# Fitting a nanobody to the RNA polymerase omega subunit

How does a binder cover exposed hydrocarbon while accommodating the polar groups scattered through it? That is the problem at this site on the omega subunit of bacterial DNA-directed RNA polymerase, where helices present leucines, valines and tyrosines among lysines and amides, beside a charged loop. All structures and effects described here come from computer prediction, not measurement.

Target: MAMELKKLDYPELETLYKKTGGKYRLTVLLQRRVNELVRGAPKLIAGEQSKDFIGIALEELKQGKISLAEDNQTVVKS

Starting nanobody: EVQLVESGGGVVQPGGSLRLSCVASRIDDDSIFMAWYRQTPGNQRDWLATIFSNGFAYYADSVKGRFTVSRDNAKNTVYLQMNSLRPEDTALYYCRDRLFDYWGQGTLVTVSS

Folding the sequences together gives this model.
């Protein structure tokens, strides 16, 4: 059994808000990164992945591979 | 407590259209990711589409071009417009709030000749 999307709860969500600078910035970051992945951008995490682009982007964020620039628009890769 | 209620399912002939609705019980819930899934007997739920709170949406290849997801944030409602329906689209359709991992009860769509 495999989940299509990774489950989030309130403590993990607060961690993501702190990491990105808030709900607005988290939303923009994930939307823009998912759009890049849908358009064929390479994943920044290792391993075989399903087509769960939100899960991929969340893991990239958790691993510190992506962030949102101060312009609130640009996905920054590390 | 968040509850999701799907509606709009029914019986339709091949080539037909249906619009499904998913209403969330909390208006102030910041549901960043709302998604549609479907399930056929004996199979796992298949992801179909996801829409972000800002309106960006993306789709599984199997439904791209035929299905459109949209949302009305004022009504806390997400829609799935299904066009050019085929018998293989027959399934129980669920919406899901990915952020809190809530599922609706499902609405049945039957496409039969």
């Amino acid at each position: 059994m495999a989940m299509e999307l990774k489950k989030l709860d309130y403590p993990e969500l607060e961690t993501l808000y702190k990491k990105t600078g808030g709900k607005y910035r988290l939303t923009v970051l994930l939307q823009r990164r998912v759009n890049e992945l849908v358009r064929g951008a390479p994943k920044l995490i290792a391993g075989e992945q399903s087509k769960d682009f939100i899960g991929i982007a969340l893991e990239e964020l958790k691993q510190g591979k992506i962030s949102l620039a101060e312009d609130n628009q640009t996905v920054v890769k590390s | 407590e968040v509850q999701l209620v799907e509606s709009g399912g029914g019986v339709v002939q091949p080539g037909g259209s249906l619009r499904l609705s998913c209403v969330a019980s909390r208006i102030d819930d910041d549901s960043i990711f709302m998604a549609w899934y479907r399930q056929t007997p004996g199979n796992q739920r298949d992801w179909l589409a996801t829409i972000f709170s800002n309106g960006f949406a993306y789709y599984a290849d199997s439904v791209k071009g035929r299905f459109t997801v949209s949302r009305d944030n004022a009504k806390n409602t997400v829609y799935l417009q299904m066009n050019s329906l085929r018998p293989e689209d027959t399934a129980l359709y669920y919406c899901r709030d990915r952020l809190f991992d809530y599922w609706g009860q499902g609405t049945l769509v039957t496409v039969s000749s």

Residues are numbered sequentially along each chain, not by an antibody convention. Each mutant is built on and compared with the incumbent, the best design so far.

## Y58L/R98T

Introducing Y58L/R98T is predicted to raise binding. In CDR2, Tyr58 lies against target Val34, Val38 and Phe53, whereas leucine keeps only Val34. In CDR3, Arg98 grazes target Leu5 and Lys7, while threonine settles against target Ile54. The nanobody shifts, bringing its Arg26 and Asp30 to target Tyr10. Neither mutation can be credited alone, and both pass into the new incumbent.

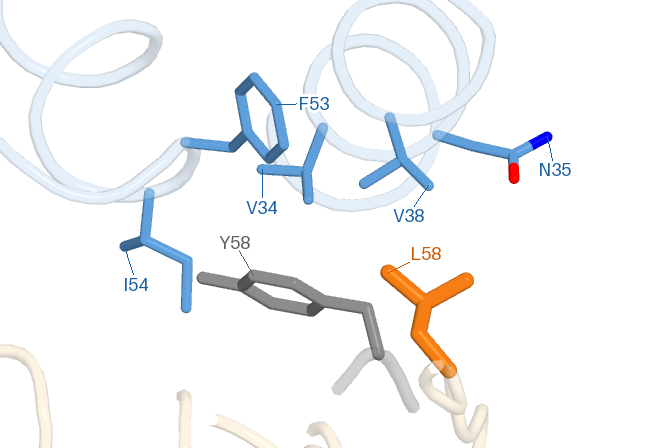
Y58L near target Val34, Val38 and Phe53, with the old side chain gray, the new one orange and target residues blue. These views use one predicted model apiece and draw its polar contacts as dashes; the text counts only contacts that most of the models share.

## L99V

L99V brings a possible loss of predicted affinity. Both residues at this CDR3 position make a backbone hydrogen bond to target Leu8, but valine trades target Leu58 for Leu13. The pose moves, and binder Arg26 and Asp30 lose target Tyr10. A shorter side chain, branched beside the backbone, may seat the loop differently.

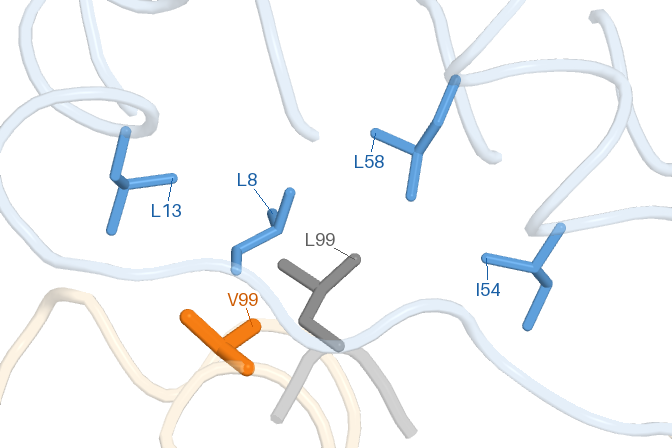
L99V among target Leu8, Leu13, Ile54 and Leu58.

## D30T/T98D

The D30T/T98D mutant is expected to bind far worse, and no reliable complex emerges. In the incumbent, CDR1 Asp30 hydrogen-bonds to target Tyr17 and forms a salt bridge with target Lys23. Threonine removes that charge, while Asp98 puts one where Thr98 meets the nonpolar target Ile54. Either could be responsible.

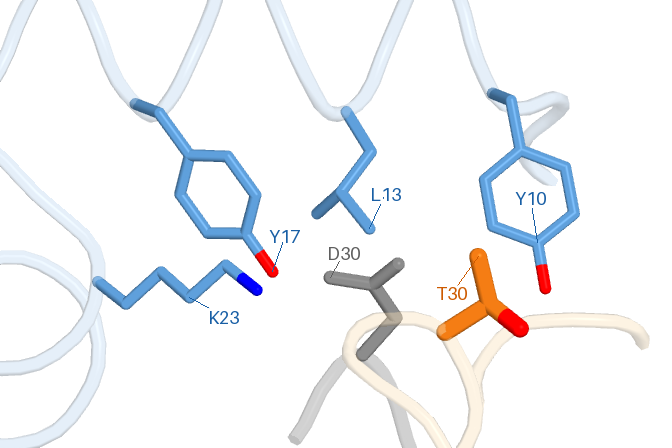
D30T overlaid on the incumbent's pose, near target Tyr10, Leu13, Tyr17 and Lys23.

## L99I/F100Y

Introducing L99I/F100Y sharply lowers predicted binding, leaving the arrangement uncertain. The incumbent's Phe100 nestles against target Leu8, Asp9, Tyr10 and Leu13, where an added hydroxyl may be hard to accommodate. Ile99, like valine, branches beside the backbone. The two effects cannot be separated.

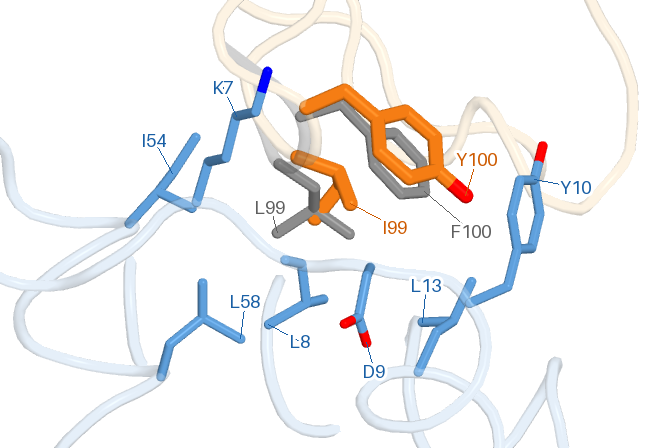
L99I/F100Y overlaid on the incumbent's pose, beside target Leu8, Asp9, Tyr10 and Leu13.

## L58Y/F100W

For L58Y/F100W, the prediction points to an affinity loss. Restoring Tyr58 recovers target Val38 and Phe53, but Trp100 retains only Leu13 of phenylalanine's target partners. The pose shifts, and binder Arg26 loses its hydrogen bond to target Tyr10. The indole may be too bulky, although the reversion could also contribute.

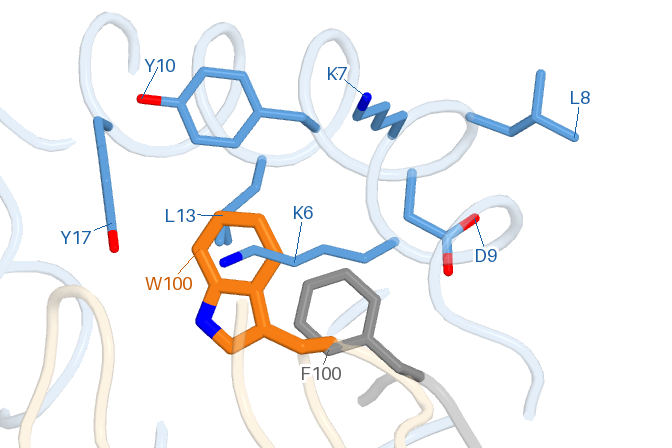
F100W beside target Leu8, Asp9, Tyr10 and Leu13.

## F52K

With F52K, modelled binding is far worse, and the nanobody cannot be placed with confidence. CDR2 Phe52 rests on target Gln31, near Leu30 on the same helix. Lysine probably fails to replace that broad nonpolar face and brings a charge that is costly to bury.

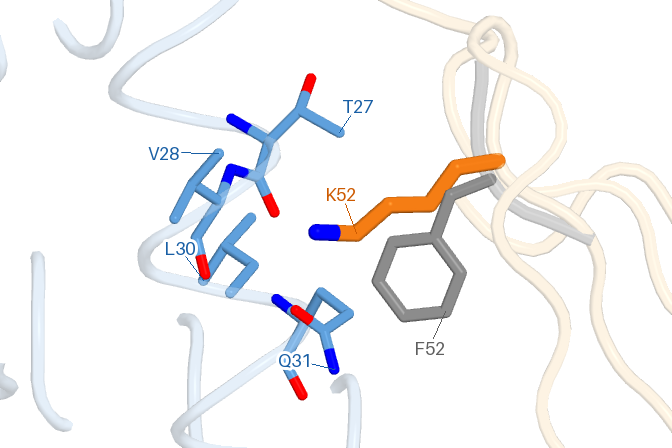
F52K overlaid on the incumbent's pose, near target Thr27, Val28, Leu30 and Gln31.

## D30V

Introducing D30V is predicted to weaken binding greatly, with no dependable pose. Valine can neither hydrogen-bond to target Tyr17 nor pair with target Lys23. This single mutation suggests that Asp30's polar chemistry matters, despite its contact with the greasy target Leu13.

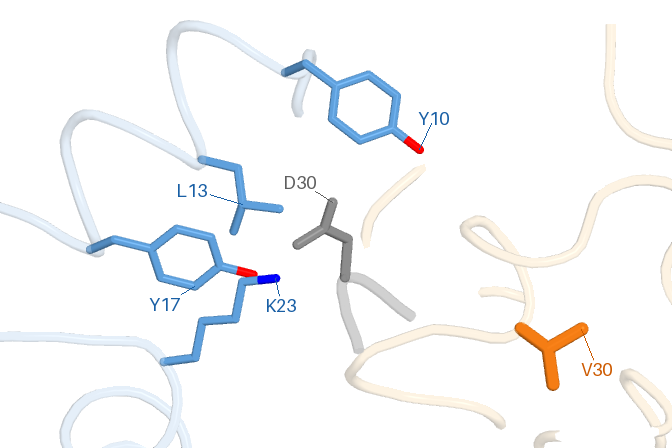
D30V overlaid on the incumbent's pose, near target Tyr10, Leu13, Tyr17 and Lys23.

## F33V

F33V registers as a gain in predicted affinity. CDR1 Phe33 touches target Leu30 and Ile54, while valine keeps only Ile54. Binder Phe52 now reaches Leu30, so removing one ring may make room for another. Binder Leu99 loses target Leu58, evidently a dispensable contact. This mutant becomes the incumbent.

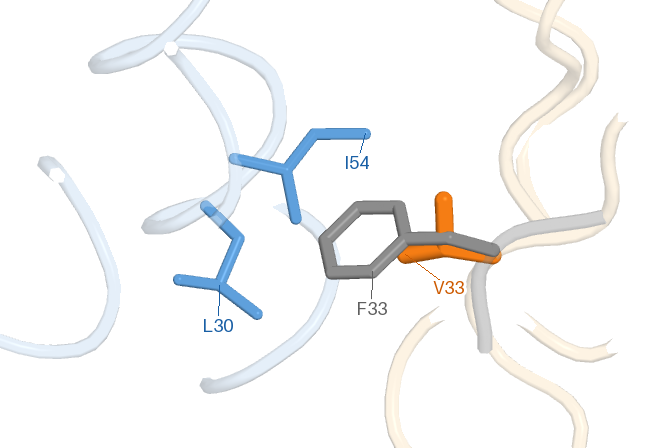
F33V beside target Leu30 and Ile54.

## F100L

The F100L mutant is expected to bind better. Leucine keeps phenylalanine's target partners, Leu8, Asp9, Tyr10 and Leu13, so the patch does not appear to need a ring. Elsewhere, binder Val33 loses target Ile54, and binder Leu99 stops packing against target Leu8. The contacts do not explain the gain. F100L is carried forward.

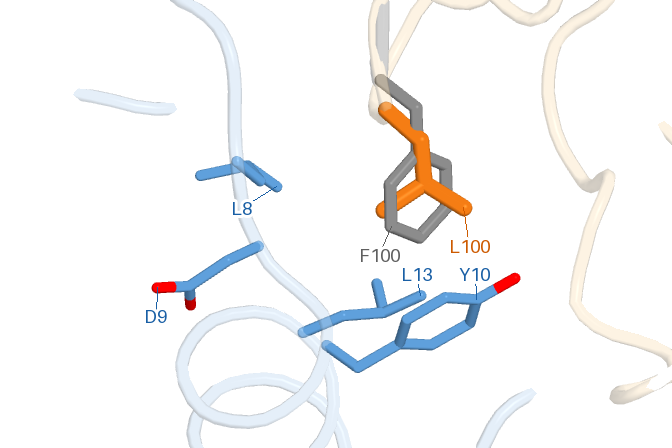
F100L against target Leu8, Asp9, Tyr10 and Leu13.

## D30N

Introducing D30N lowers predicted binding steeply. In this incumbent, Asp30 touches target Leu13 and hydrogen-bonds to Tyr17, though it lies near the like-charged target Glu14. Asparagine should relieve that repulsion, yet the pose shifts and it merely brushes target Lys23. Similar shape is apparently no substitute for the carboxylate, a stronger hydrogen-bond acceptor.

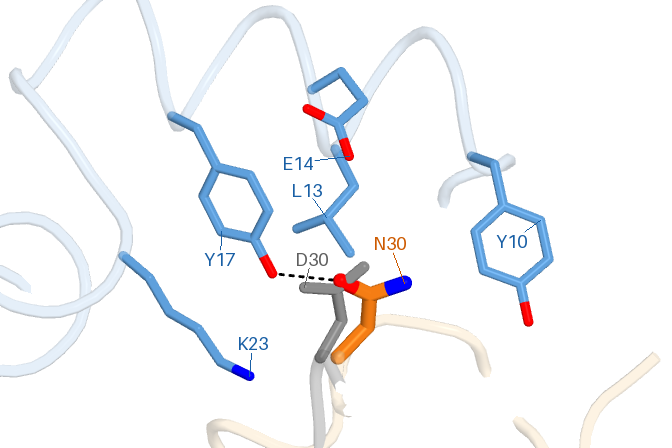
D30N near target Leu13, Glu14, Tyr17 and Lys23.

## D28I

D28I looks neutral for predicted affinity. Aspartate and isoleucine alike only skim target Tyr10, and binder Ile32 loses target Lys23 at no evident cost. This CDR1 position seems too peripheral for its chemistry to matter much. The incumbent stays.

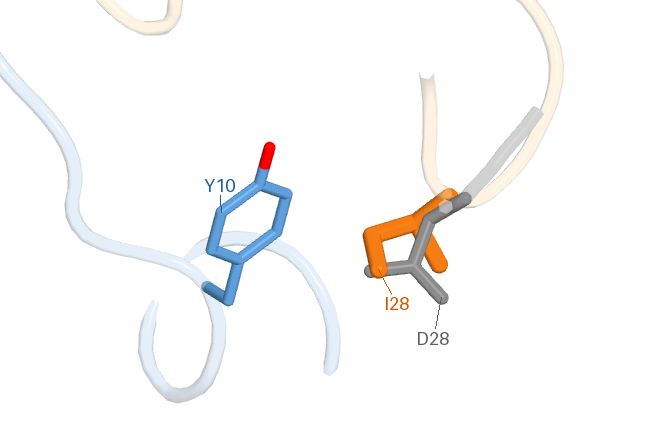
D28I beside target Tyr10.

## D30F/L100V

Modelled binding is worse for D30F/L100V. Phe30 gives up the hydrogen bond to target Tyr17 and makes only glancing contact with Lys23. The shorter Val100 keeps target Leu8 but no longer reaches Asp9, Tyr10 or Leu13. Both losses plausibly contribute.

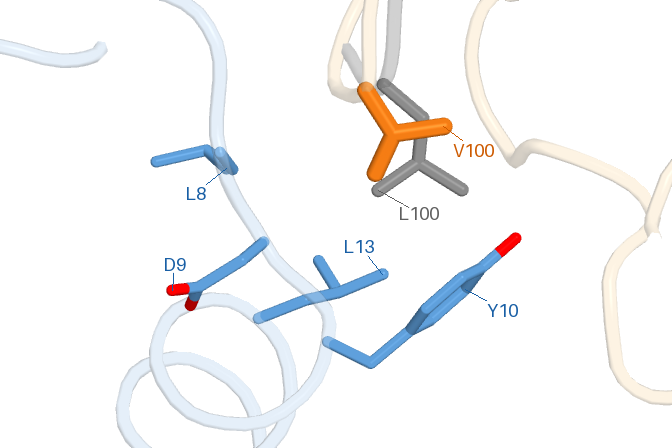
L100V near target Leu8, Asp9, Tyr10 and Leu13.

## T50N

Introducing T50N is predicted to lower binding. CDR2 Thr50 hardly reaches target Ile54, whereas asparagine presses against it. Closer contact need not help: an amide beside hydrocarbon may shed water without finding a replacement hydrogen-bond partner.

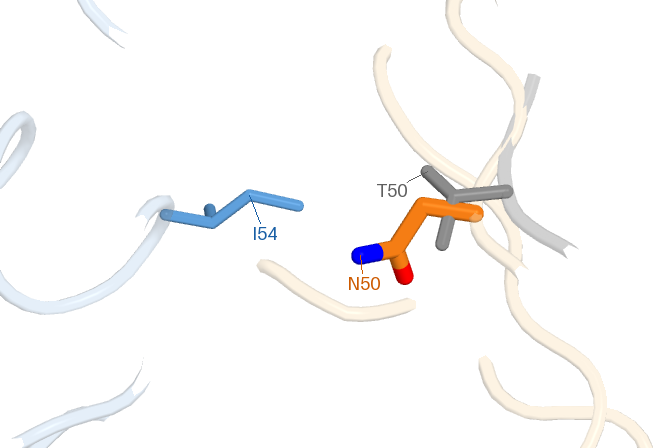
T50N beside target Ile54.

## N54E

N54E carries a likely cost in computed affinity. CDR2 Asn54 touches target Thr27 and hydrogen-bonds to Gln31. Glutamate keeps Thr27 and adds target Tyr24, but loses the bond, while binder Leu100 loses target Asp9. The shorter, neutral amide appears better suited here.

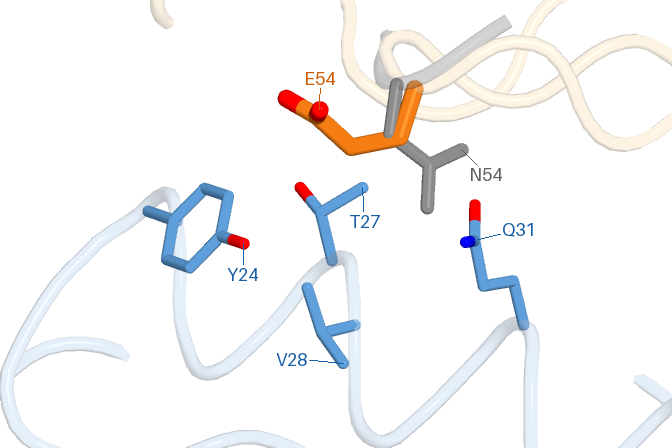
N54E among target Tyr24, Thr27, Val28 and Gln31.

## Y102D

The Y102D mutant is expected to bind worse. At the end of CDR3, Tyr102 lightly touches target Tyr10, and aspartate has no lasting target contact. So faint a contact hardly explains the drop; the ring may also support the binder's own loop.

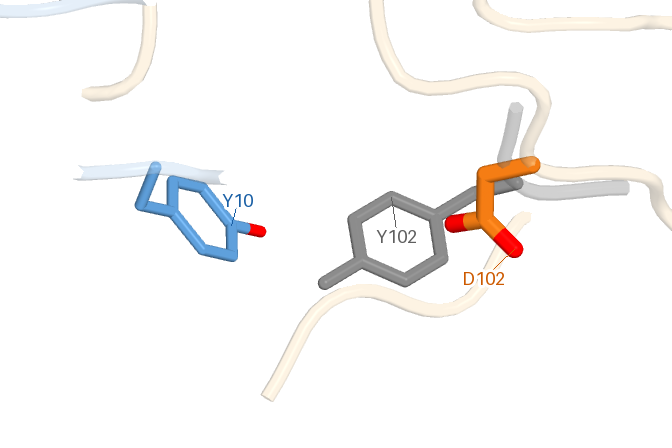
Y102D near target Tyr10.

## I32K/D101F

Introducing I32K/D101F greatly reduces predicted binding and yields no trustworthy pose. CDR1 Ile32 lies against target Lys23 and Leu26, so lysine would bring positive charge to a like charge and a nonpolar surface. In CDR3, Phe101 removes the acid beside target Lys7. Either change could be damaging.

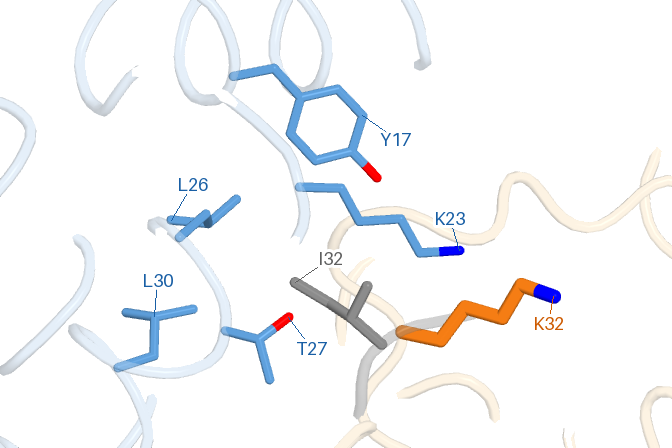
I32K overlaid on the incumbent's pose, near target Lys23, Leu26, Thr27 and Leu30.

## D28I/S53L

D28I/S53L signals a gain in predicted affinity. CDR2 Ser53 hydrogen-bonds to target Thr27; leucine gives this up to lie across target Lys23, Tyr24 and Thr27. Ile28 has no persistent target contact, and binder Ile32 again loses Lys23. Since D28I alone is neutral on the same incumbent, the benefit probably comes from Leu53 covering more surface. Both mutations are kept.

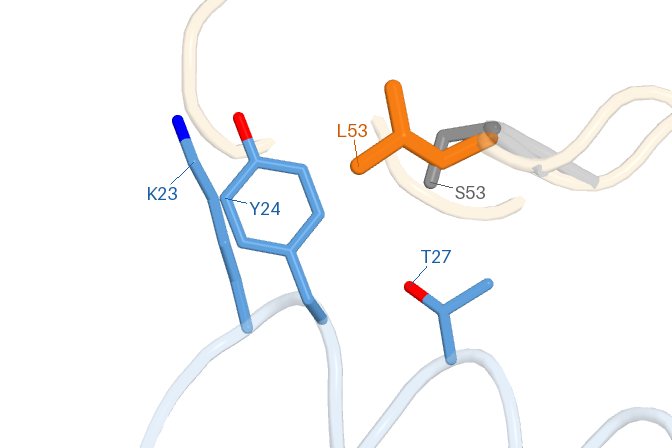
S53L against target Lys23, Tyr24 and Thr27.

## What this target wants from a binder

The best design combines D28I/F33V/S53L/Y58L/R98T/F100L. Its interface is modelled with confidence, and it is predicted to bind far better than the starting nanobody.

Final nanobody: EVQLVESGGGVVQPGGSLRLSCVASRIIDDSIVMAWYRQTPGNQRDWLATIFLNGFALYADSVKGRFTVSRDNAKNTVYLQMNSLRPEDTALYYCRDTLLDYWGQGTLVTVSS

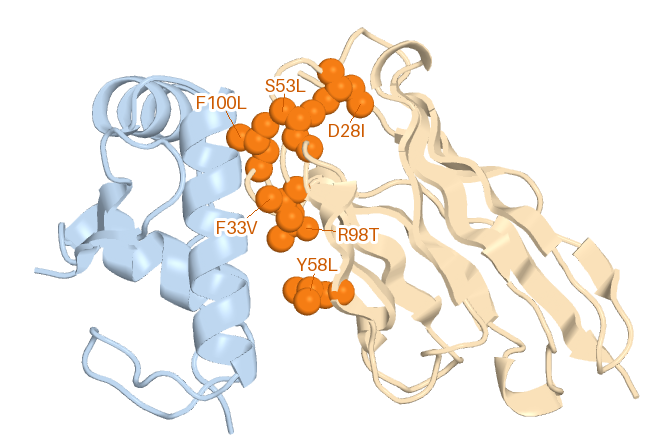
The final complex, with the target pale blue, the binder pale orange and side chains that differ from the start as orange spheres.

In CDR1, the predictions favor Asp30 as the partner for target Tyr17, since every mutant replacing it fares worse. Ile32 covers target Leu26, and valine is preferred to phenylalanine at binder position 33.

In CDR2, they favor nonpolar cover of the target's helical surface: Phe52 over Leu30, Gln31, Val34 and Ile54, and Leu53 over Lys23, Tyr24 and Thr27. Binder Asn54 is preferred to glutamate beside target Thr27. Binder Phe56 rests on target Gln31 and Asn35, but its role is untested.

In CDR3, they favor Leu99, which bonds through its backbone to target Leu8, and Leu100, which spans target Leu8, Asp9, Tyr10 and Leu13. Binder Thr98 meets target Ile54 and binder Asp101 meets target Lys7, though neither is tested alone.

The predictions argue against losing the binder's carboxylate at 30 or placing lysine at 52, asparagine at 50, valine at 99 or aspartate at 102. Paired mutations add weaker warnings against charge at 32 or 98, and against residues at 100 that are larger than phenylalanine or shorter than leucine. Overall, they favor well-fitted nonpolar side chains around a few precisely placed polar groups.